Client: Which surface of the target does this antibody Fv cover?

Consultant: Several loops and a neighbouring hydrophobic patch on the PpiC domain of the Vibrio vulnificus chaperone SurA. All structures and binding changes here are computed, not measured.

Client: Here is the target: VTEVNARHILLKPTVILSDEGAQRELNEFIRRIRAGEATFGELAQQYSQDPGSAAQDGELGYQTPDLYVPEFKHQVETLPVGTISEPFKTVHGWHIVEVLD

And the starting design: VH: QVQLQQSGPRLVRPSQTLSLTCAISGDSINGDGSMWSWIRQSPSRGLEWLGRTTYTVGFLNDYAVSVKSRITVNPDTSRNQFTLQLNSVTPEDTALYYCARDNLSESNVRGFYFGYWGQGTLVTVSS VL: QSALTQPASVSGSPGQSITISCTGTSSDSVNLDYVNWYQQHPDKAPKVLLYEVSKRPSGVSSRFSGSKSGNTASLTISGLQAEDQADYHCSSGDSKGRTVFGGGTKLTVL

Backbone model:
Amino acid sequence: VTEVNARHILLKPTVILSDEGAQRELNEFIRRIRAGEATFGELAQQYSQDPGSAAQDGELGYQTPDLYVPEFKHQVETLPVGTISEPFKTVHGWHIVEVLD
Amino acid sequence: QVQLQQSGPRLVRPSQTLSLTCAISGDSINGDGSMWSWIRQSPSRGLEWLGRTTYTVGFLNDYAVSVKSRITVNPDTSRNQFTLQLNSVTPEDTALYYCARDNLSESNVRGFYFGYWGQGTLVTVSS
Amino acid sequence: QSALTQPASVSGSPGQSITISCTGTSSDSVNLDYVNWYQQHPDKAPKVLLYEVSKRPSGVSSRFSGSKSGNTASLTISGLQAEDQADYHCSSGDSKGRTVFGGGTKLTVL
């Protein structure tokens, strides 16, 4: 059984935050992380709308990818370790994800 | 209307596993962002949160440090219920056990409160 | 012991205002911005009165109000009524989002 350790940040569109707005904010998070202006964990604690992981730096722990919704499963199975995904949409909203190991 | 109905044995012998079930109606256990907890209450310790299962991109579990080595919370989507298993019980685990739905404030994923509670199950651990 | 401390009991007469405190005591600090208050009558499950310090769910009387200052959150009950006689519990989250409850306060209406 293969388990993946990942972390993510979730933004949920609302009447105020559009799909495009959520993508733009997630791309800005990626830029800030790559520039060393913030860490993934800090941004997850501050902005992620996932109540199950926000307080844990966005960390999901070791999970079998089959437990994830389809597009999230796809991302964690194909993303190289240490690479942050482009923003992507699931039934839960918009995400960026990083596979930790 | 969300309702939580508890079931399970009321007497458990020391060293055995305490097992309780919470059946959910009026909501889905795997609703987006839904969170489900077990809490117990005893005269000596008051209210004590034991653990939570949260459905986001999958079910994520978190447990109180005091019971982490002995506790499992199991969601069951096919029956729309979740269970508590507490291993290796002692008389100190005698308590009134509640299941509850954690509610979020609309704008803050850190603001949990327990808006819906089961009816409670008094579990006695005794030989 | 609990990272949140409440007085064991308080009392008041009908019509008075009373305040119940909830004080953080641990360096693994509880975030009082997320403090909640529950009312519990005998043989009943707790019922939420306030969440996130001062927010009131639909159906909860405006006689119940909340505040915090420094390391202490407070529940104030104004216009005290006999039906307010109950146990009151505060709770909040620790740094990992785990729930911590205070020890509870018994309110007696004289």
């Amino acid at each position: 059984v293969t388990e993946v350790n990942a972390r993510h940040i979730l933004l949920k569109p609302t009447v105020i935050l559009s799909d495009e707005g959520a993508q733009r904010e997630l791309n800005e998070f990626i830029r800030r992380i790559r520039a060393g202006e913030a860490t993934f964990g800090e941004l997850a604690q501050q902005y992620s709308q996932d109540p199950g992981s926000a307080a844990q730096d966005g960390e999901l722990g070791y999970q079998t990818p089959d437990l994830y919704v389809p597009e999230f499963k796809h991302q964690v199975e194909t993303l190289p370790v240490g690479t942050i995904s482009e923003p992507f949409k699931t039934v839960h909203g918009w995400h960026i994800v990083e596979v930790l190991d | 209307q969300v309702q939580l109905q508890q079931s399970g044995p009321r007497l458990v012998r020391p060293s055995q596993t305490l097992s309780l079930t919470c059946a959910i109606s009026g909501d889905s256990i795997n609703g987006d962002g839904s969170m489900w907890s077990w809490i117990r209450q005893s005269p000596s310790r008051g209210l004590e949160w034991l653990g939570r299962t949260t459905y986001t991109v999958g079910f994520l579990n978190d447990y109180a440090v005091s019971v982490k080595s002995r506790i499992t919370v199991n969601p069951d989507t096919s029956r729309n219920q979740f269970t508590l298993q507490l291993n290796s019980v002692t008389p100190e685990d005698t308590a009134l056990y509640y299941c509850a739905r954690d509610n979020l404030s609309e704008s803050n994923v850190r603001g949990f409160y327990f808006g819906y509670w089961g009816q409670g199950t008094l579990v006695t651990v005794s030989s | 012991q609990s990272a949140l401390t409440q007085p064991a009991s308080v009392s008041g007469s009908p019509g008075q205002s009373i305040t119940i405190s909830c004080t953080g005591t641990s360096s693994d600090s509880v975030n009082l911005d997320y403090v909640n208050w529950y009312q519990q009558h005998p043989d009943k499950a707790p019922k939420v009165l306030l969440y996130e310090v001062s927010k009131r769910p639909s159906g909860v009387s405006s006689r119940f109000s909340g505040s915090k200052s420094g390391n202490t959150a407070s529940l104030t009950i104004s216009g005290l009524q006999a039906e307010d006689q109950a146990d009151y519990h505060c709770s909040s989250g620790d740094s990992k989002g785990r729930t911590v409850f205070g020890g509870g306060t018994k309110l007696t209406v004289l």

Numbering sequentially along each chain, can I order light-chain Ser29Gly without worrying about losing binding?

Consultant: Yes, predicted binding holds steady. Neither residue makes lasting contact with the target. With no gain, we keep the starting design.

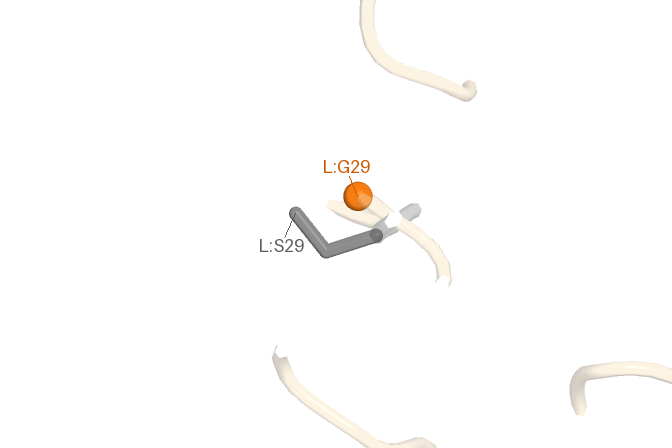
Light-chain Ser29Gly, with the old side chain gray and the new orange; target residues, otherwise blue, are too distant to appear. The close-ups each come from a single predicted structure, whose polar contacts are dashed; a bond that most other predictions lack is treated as absent in the text.

Client: Tell me plainly whether heavy-chain Asp32Ile, Met35Leu and Thr56His with light-chain Lys96Ile help or harm.

Consultant: They harm predicted binding badly. Heavy-chain Asp32 normally forms a salt bridge with target Lys12, and heavy-chain Thr56 hydrogen-bonds to target Asp50. Isoleucine has no charge and histidine may be too bulky, but the mutant cannot be placed reliably, so the cause is uncertain.

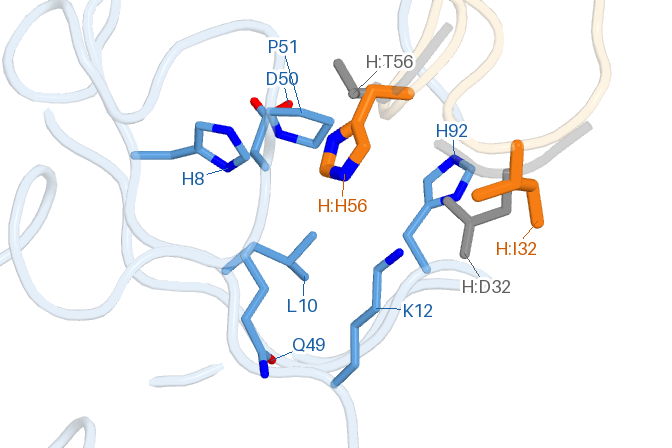
Heavy-chain Thr56His and Asp32Ile, with target Lys12, Asp50 and His92.

Client: Is the heavy-chain Val57Gln mutant a weaker or stronger partner?

Consultant: Far weaker, the prediction says. Valine nestles against target Leu60, Tyr68 and Phe72. Glutamine still reaches the aromatic rings but loses target Leu60 and a backbone hydrogen bond to target Val69, while heavy-chain Thr56 loses its bond to target Asp50. A longer, polar side chain probably suits this greasy patch poorly.

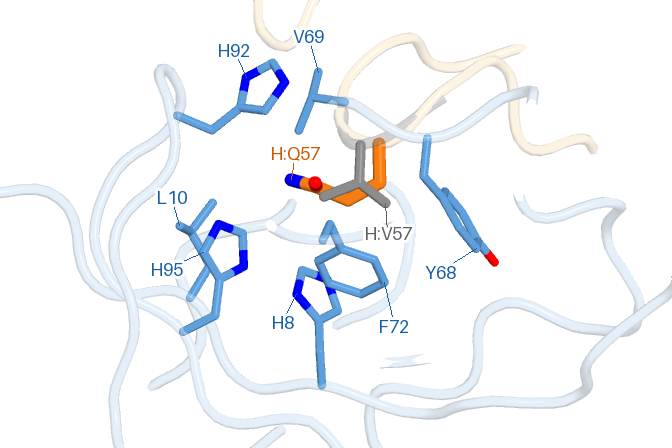
Heavy-chain Val57Gln, with target His8, Tyr68, Phe72 and His92.

Client: Does heavy-chain Gly33Ser compromise recognition?

Consultant: No, predicted recognition improves. Glycine only grazes target Pro51, whereas serine rests against it and hydrogen-bonds to target Lys12. That seems to outweigh heavy-chain Phe112 easing away from the proline. This becomes the best design so far.

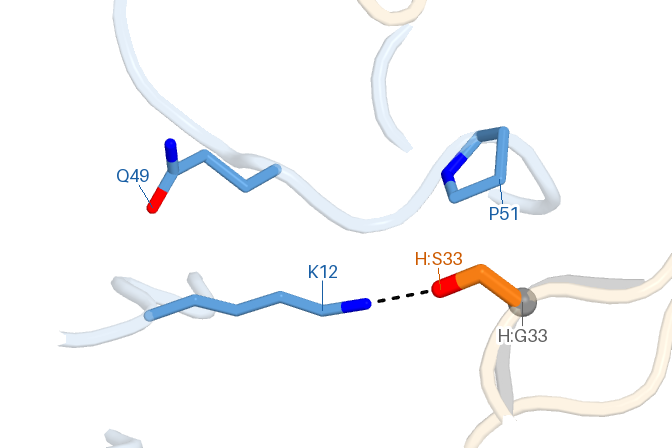
Heavy-chain Gly33Ser, with target Lys12, Gln49 and Pro51.

Client: Can I add heavy-chain Ser33Trp, Met35Trp and Val57Tyr without losing binding?

Consultant: No, binding is expected to drop sharply. The existing residues meet target Lys12, Pro51 and the hydrophobic patch, where large rings may not fit. No trustworthy bound arrangement emerges, and no single change can be blamed.

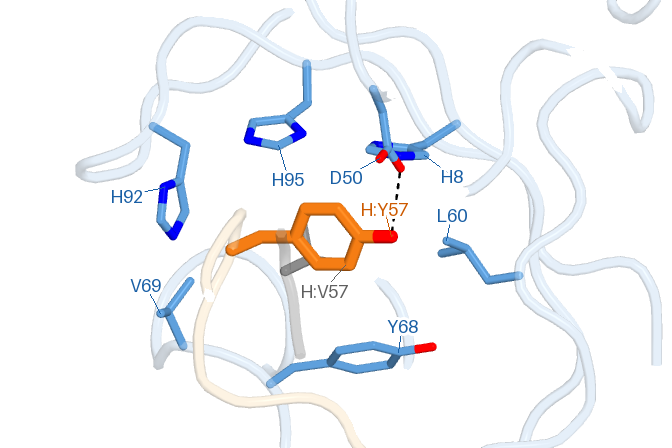
Heavy-chain Val57Tyr, with target His8, Leu60, Tyr68 and His92.

Client: Do heavy-chain Thr54Ser and Gly58Val with light-chain Tyr34Phe help or harm?

Consultant: They help predicted binding, and all are carried forward. Heavy-chain Gly58 only skims target Leu67 and Tyr68; valine lies against both and against target Gln63. Heavy-chain Ser54 touches target Gly52 less than threonine does, and light-chain position 34 stays off the interface. Covering more hydrophobic surface plausibly explains the gain, though the valine is not tested alone.

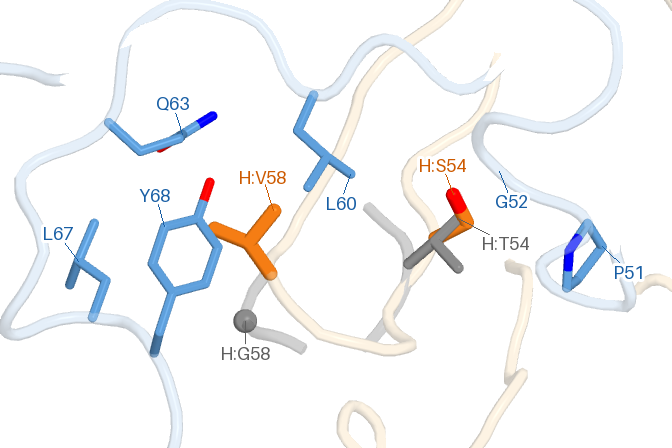
Heavy-chain Gly58Val and Thr54Ser, with target Gly52, Gln63, Leu67 and Tyr68.

Client: Is a mutant with heavy-chain Asn30Asp, Asp102Ile and Phe112Gly plus light-chain Ser29Gly weaker or stronger?

Consultant: Slightly stronger, as modelled, making it the best design so far. The phenylalanine's faint touch on target Pro51 disappears, and the other positions have no steady contact before or after. The contacts don't explain this gain.

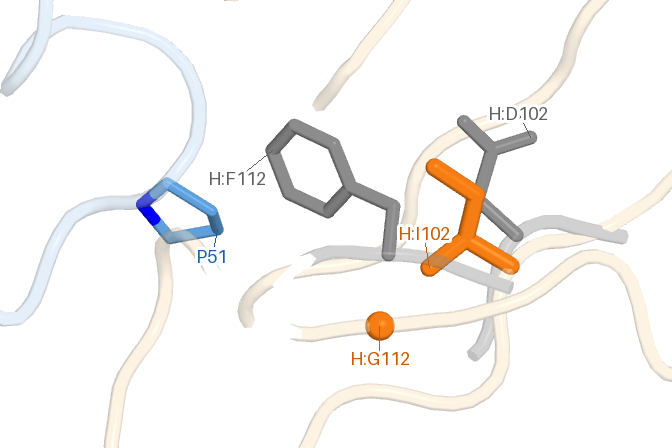
Heavy-chain Phe112Gly and Asp102Ile, with target Pro51.

Client: Do heavy-chain Ser33Glu, Met35Leu and Val58His with light-chain Lys96Ser compromise recognition?

Consultant: Yes, predicted recognition suffers severely. Glutamate gains a salt bridge to target Lys12 and histidine a hydrogen bond to target Gln63, while the other replacements keep their contacts. However, heavy-chain Asp32 loses its hydrogen bond to target His92, heavy-chain Val57 leaves target His8, and heavy-chain Leu60 leaves target Gly52. The new polar bonds may come at the expense of the surrounding fit.

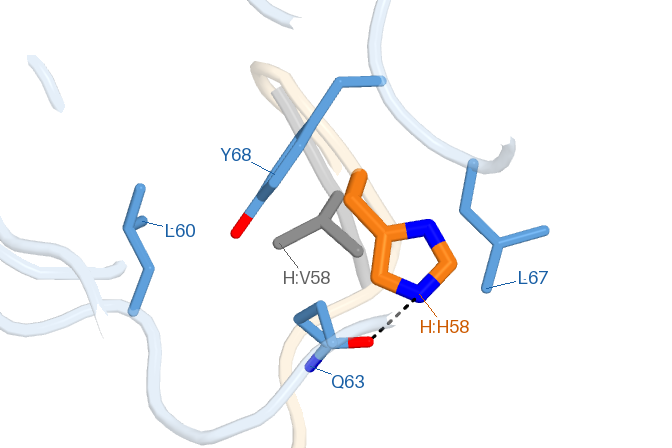
Heavy-chain Val58His, with target Leu60, Gln63, Leu67 and Tyr68.

Client: Can I safely order heavy-chain Asp32Leu, Ser33Leu, Met35Phe and Val109Met together?

Consultant: No, predicted binding falls steeply. The leucines give up the salt bridge and hydrogen bonds to target Lys12 and His92. Phenylalanine additionally reaches target Gly52 and methionine target Lys12, but heavy-chain Leu104 loses target Pro51. Surrounding a charged lysine with nonpolar groups is probably costly, and the added bulk may contribute.

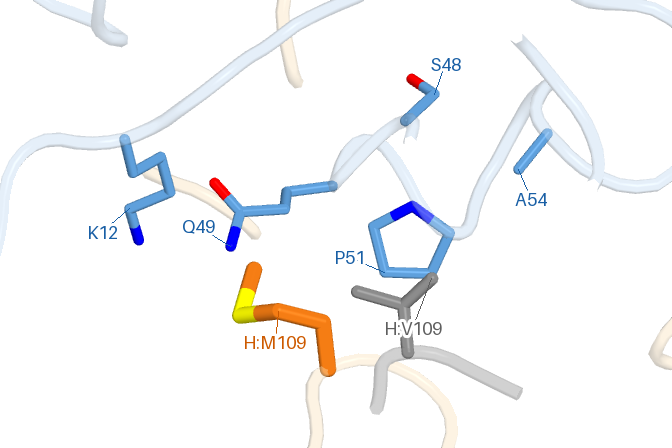
Heavy-chain Val109Met, with target Lys12, Gln49 and Pro51.

Client: Plainly, does reverting with heavy-chain Ser33Gly help or harm?

Consultant: Neither, really, in the prediction. The hydrogen bond to target Lys12 goes and contact with target Pro51 fades, but heavy-chain Asp32 and Thr56 settle against target His92, perhaps compensating. Serine stays, although its advantage seems to depend on the rest of the design.

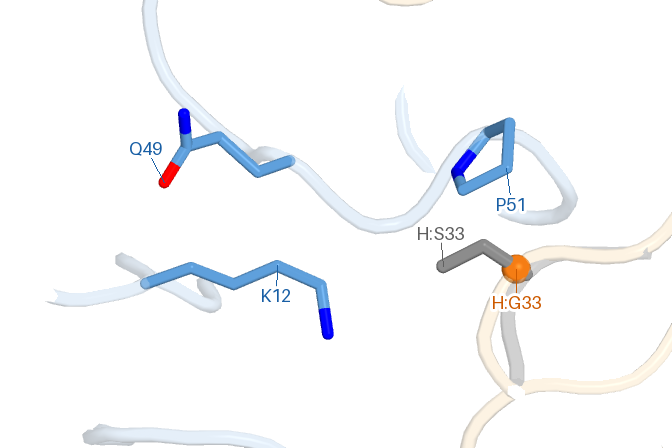
Heavy-chain Ser33Gly, with target Lys12, Gln49 and Pro51.

Client: Does heavy-chain Met35Phe alone make a weaker or stronger partner?

Consultant: Weaker, it appears from the model. The ring keeps methionine's contact with target Pro51 and adds target Gly52. Yet heavy-chain Val57 loses target Tyr68 and Phe72, and heavy-chain Asp32 loses its bond to target His92. A rigid ring here may nudge the binder off its other footholds.

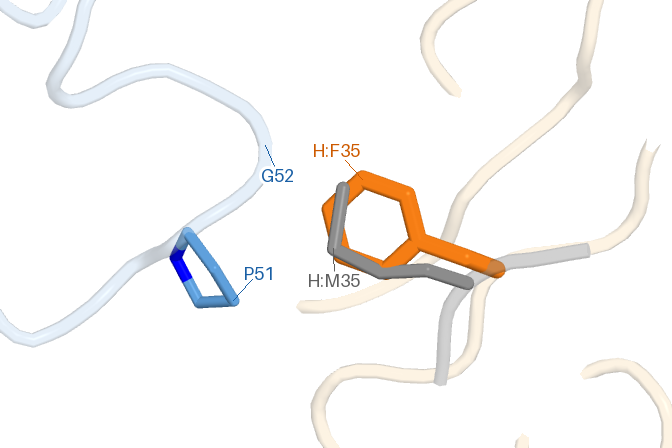
Heavy-chain Met35Phe, with target Pro51 and Gly52.

Client: Does heavy-chain Gly112Leu compromise recognition?

Consultant: No, predicted recognition is essentially unaffected. Neither residue engages the target consistently, so the larger side chain seems to offer nothing. Glycine stays.

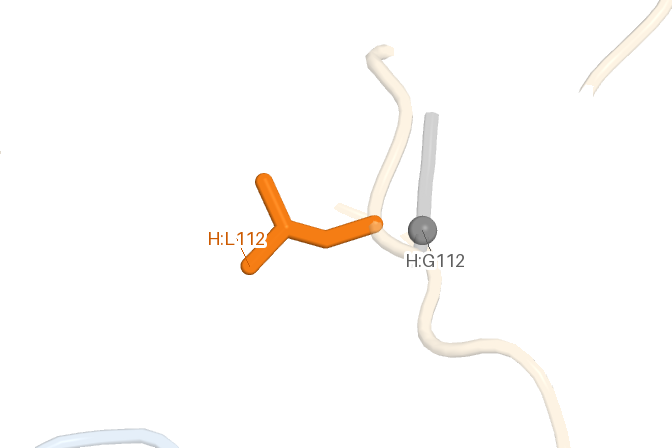
Heavy-chain Gly112Leu, with no target residue near enough to draw.

Client: Can I order heavy-chain Asp32Thr without losing binding?

Consultant: Yes, binding is expected to hold steady. Threonine gives up the salt bridge to target Lys12 but keeps the hydrogen bond to target His92, suggesting the charge is dispensable. Elsewhere, heavy-chain Arg110 picks up target Gln45 while heavy-chain Val57 loses target Phe72. Without a gain, we keep aspartate.

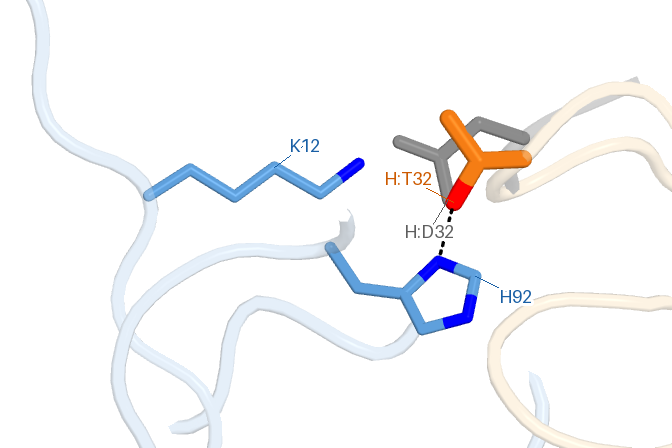
Heavy-chain Asp32Thr, with target Lys12 and His92.

Client: Tell me whether heavy-chain Ser33Asp and Asn108Gly with light-chain Asp94Gly and Lys96Arg help or harm.

Consultant: They harm predicted binding. The new aspartate forms a salt bridge with target Lys12, arginine adds a hydrogen bond to target Gln56, and both glycine changes lie off the interface. But heavy-chain Asp32 again loses its bond to target His92, and heavy-chain Val57 parts from target Tyr68 and Phe72. Those losses may outweigh the gains, though which change causes them is unclear.

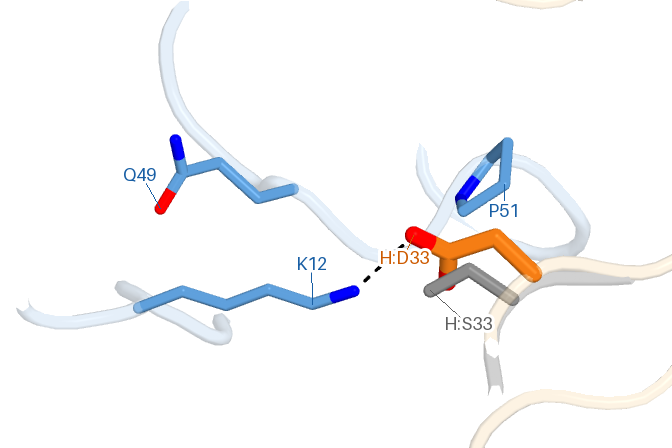
Heavy-chain Ser33Asp, with target Lys12, Gln49 and Pro51.

Client: Which design is best overall?

Consultant: The one carrying heavy-chain Asn30Asp, Gly33Ser, Thr54Ser, Gly58Val, Asp102Ile and Phe112Gly with light-chain Ser29Gly and Tyr34Phe. It is predicted to bind far better than the start, with a confidently modelled interface.

Its sequence is: VH: QVQLQQSGPRLVRPSQTLSLTCAISGDSIDGDSSMWSWIRQSPSRGLEWLGRTSYTVVFLNDYAVSVKSRITVNPDTSRNQFTLQLNSVTPEDTALYYCARINLSESNVRGGYFGYWGQGTLVTVSS VL: QSALTQPASVSGSPGQSITISCTGTSSDGVNLDFVNWYQQHPDKAPKVLLYEVSKRPSGVSSRFSGSKSGNTASLTISGLQAEDQADYHCSSGDSKGRTVFGGGTKLTVL

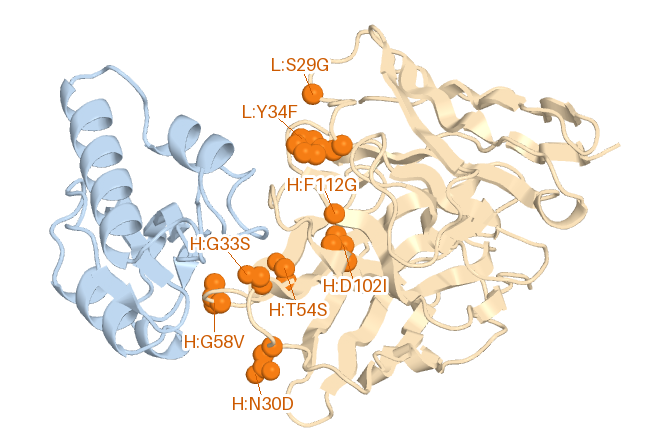
The whole complex, with the target pale blue, the binder pale orange and side chains that differ from the start as orange spheres.

Client: So what does this target want from a binder?

Consultant: The predictions favor compact hydrophobic side chains, here valines, at heavy-chain positions 57 and 58, covering target Leu60, Leu67, Tyr68 and Phe72. They also favor a nonpolar surround for target Pro51, supplied by heavy-chain Met35, Leu104 and Val109.

Beside these, they favor small hydrogen-bonding residues: aspartate or threonine at heavy-chain 32 for target His92, and serine at heavy-chain 33 for target Lys12, though glycine does about as well in the best design. Heavy-chain Thr56 serves target Asp50, and the backbone of light-chain Lys96 serves target Gln56, but neither is tested alone.

They argue against glutamine at heavy-chain 57, phenylalanine at heavy-chain 35, and several bulky changes at once in the core. Be wary, too, of acidic residues at heavy-chain 33: both combinations containing one gain a salt bridge yet lose established contacts, and both are predicted to bind more weakly.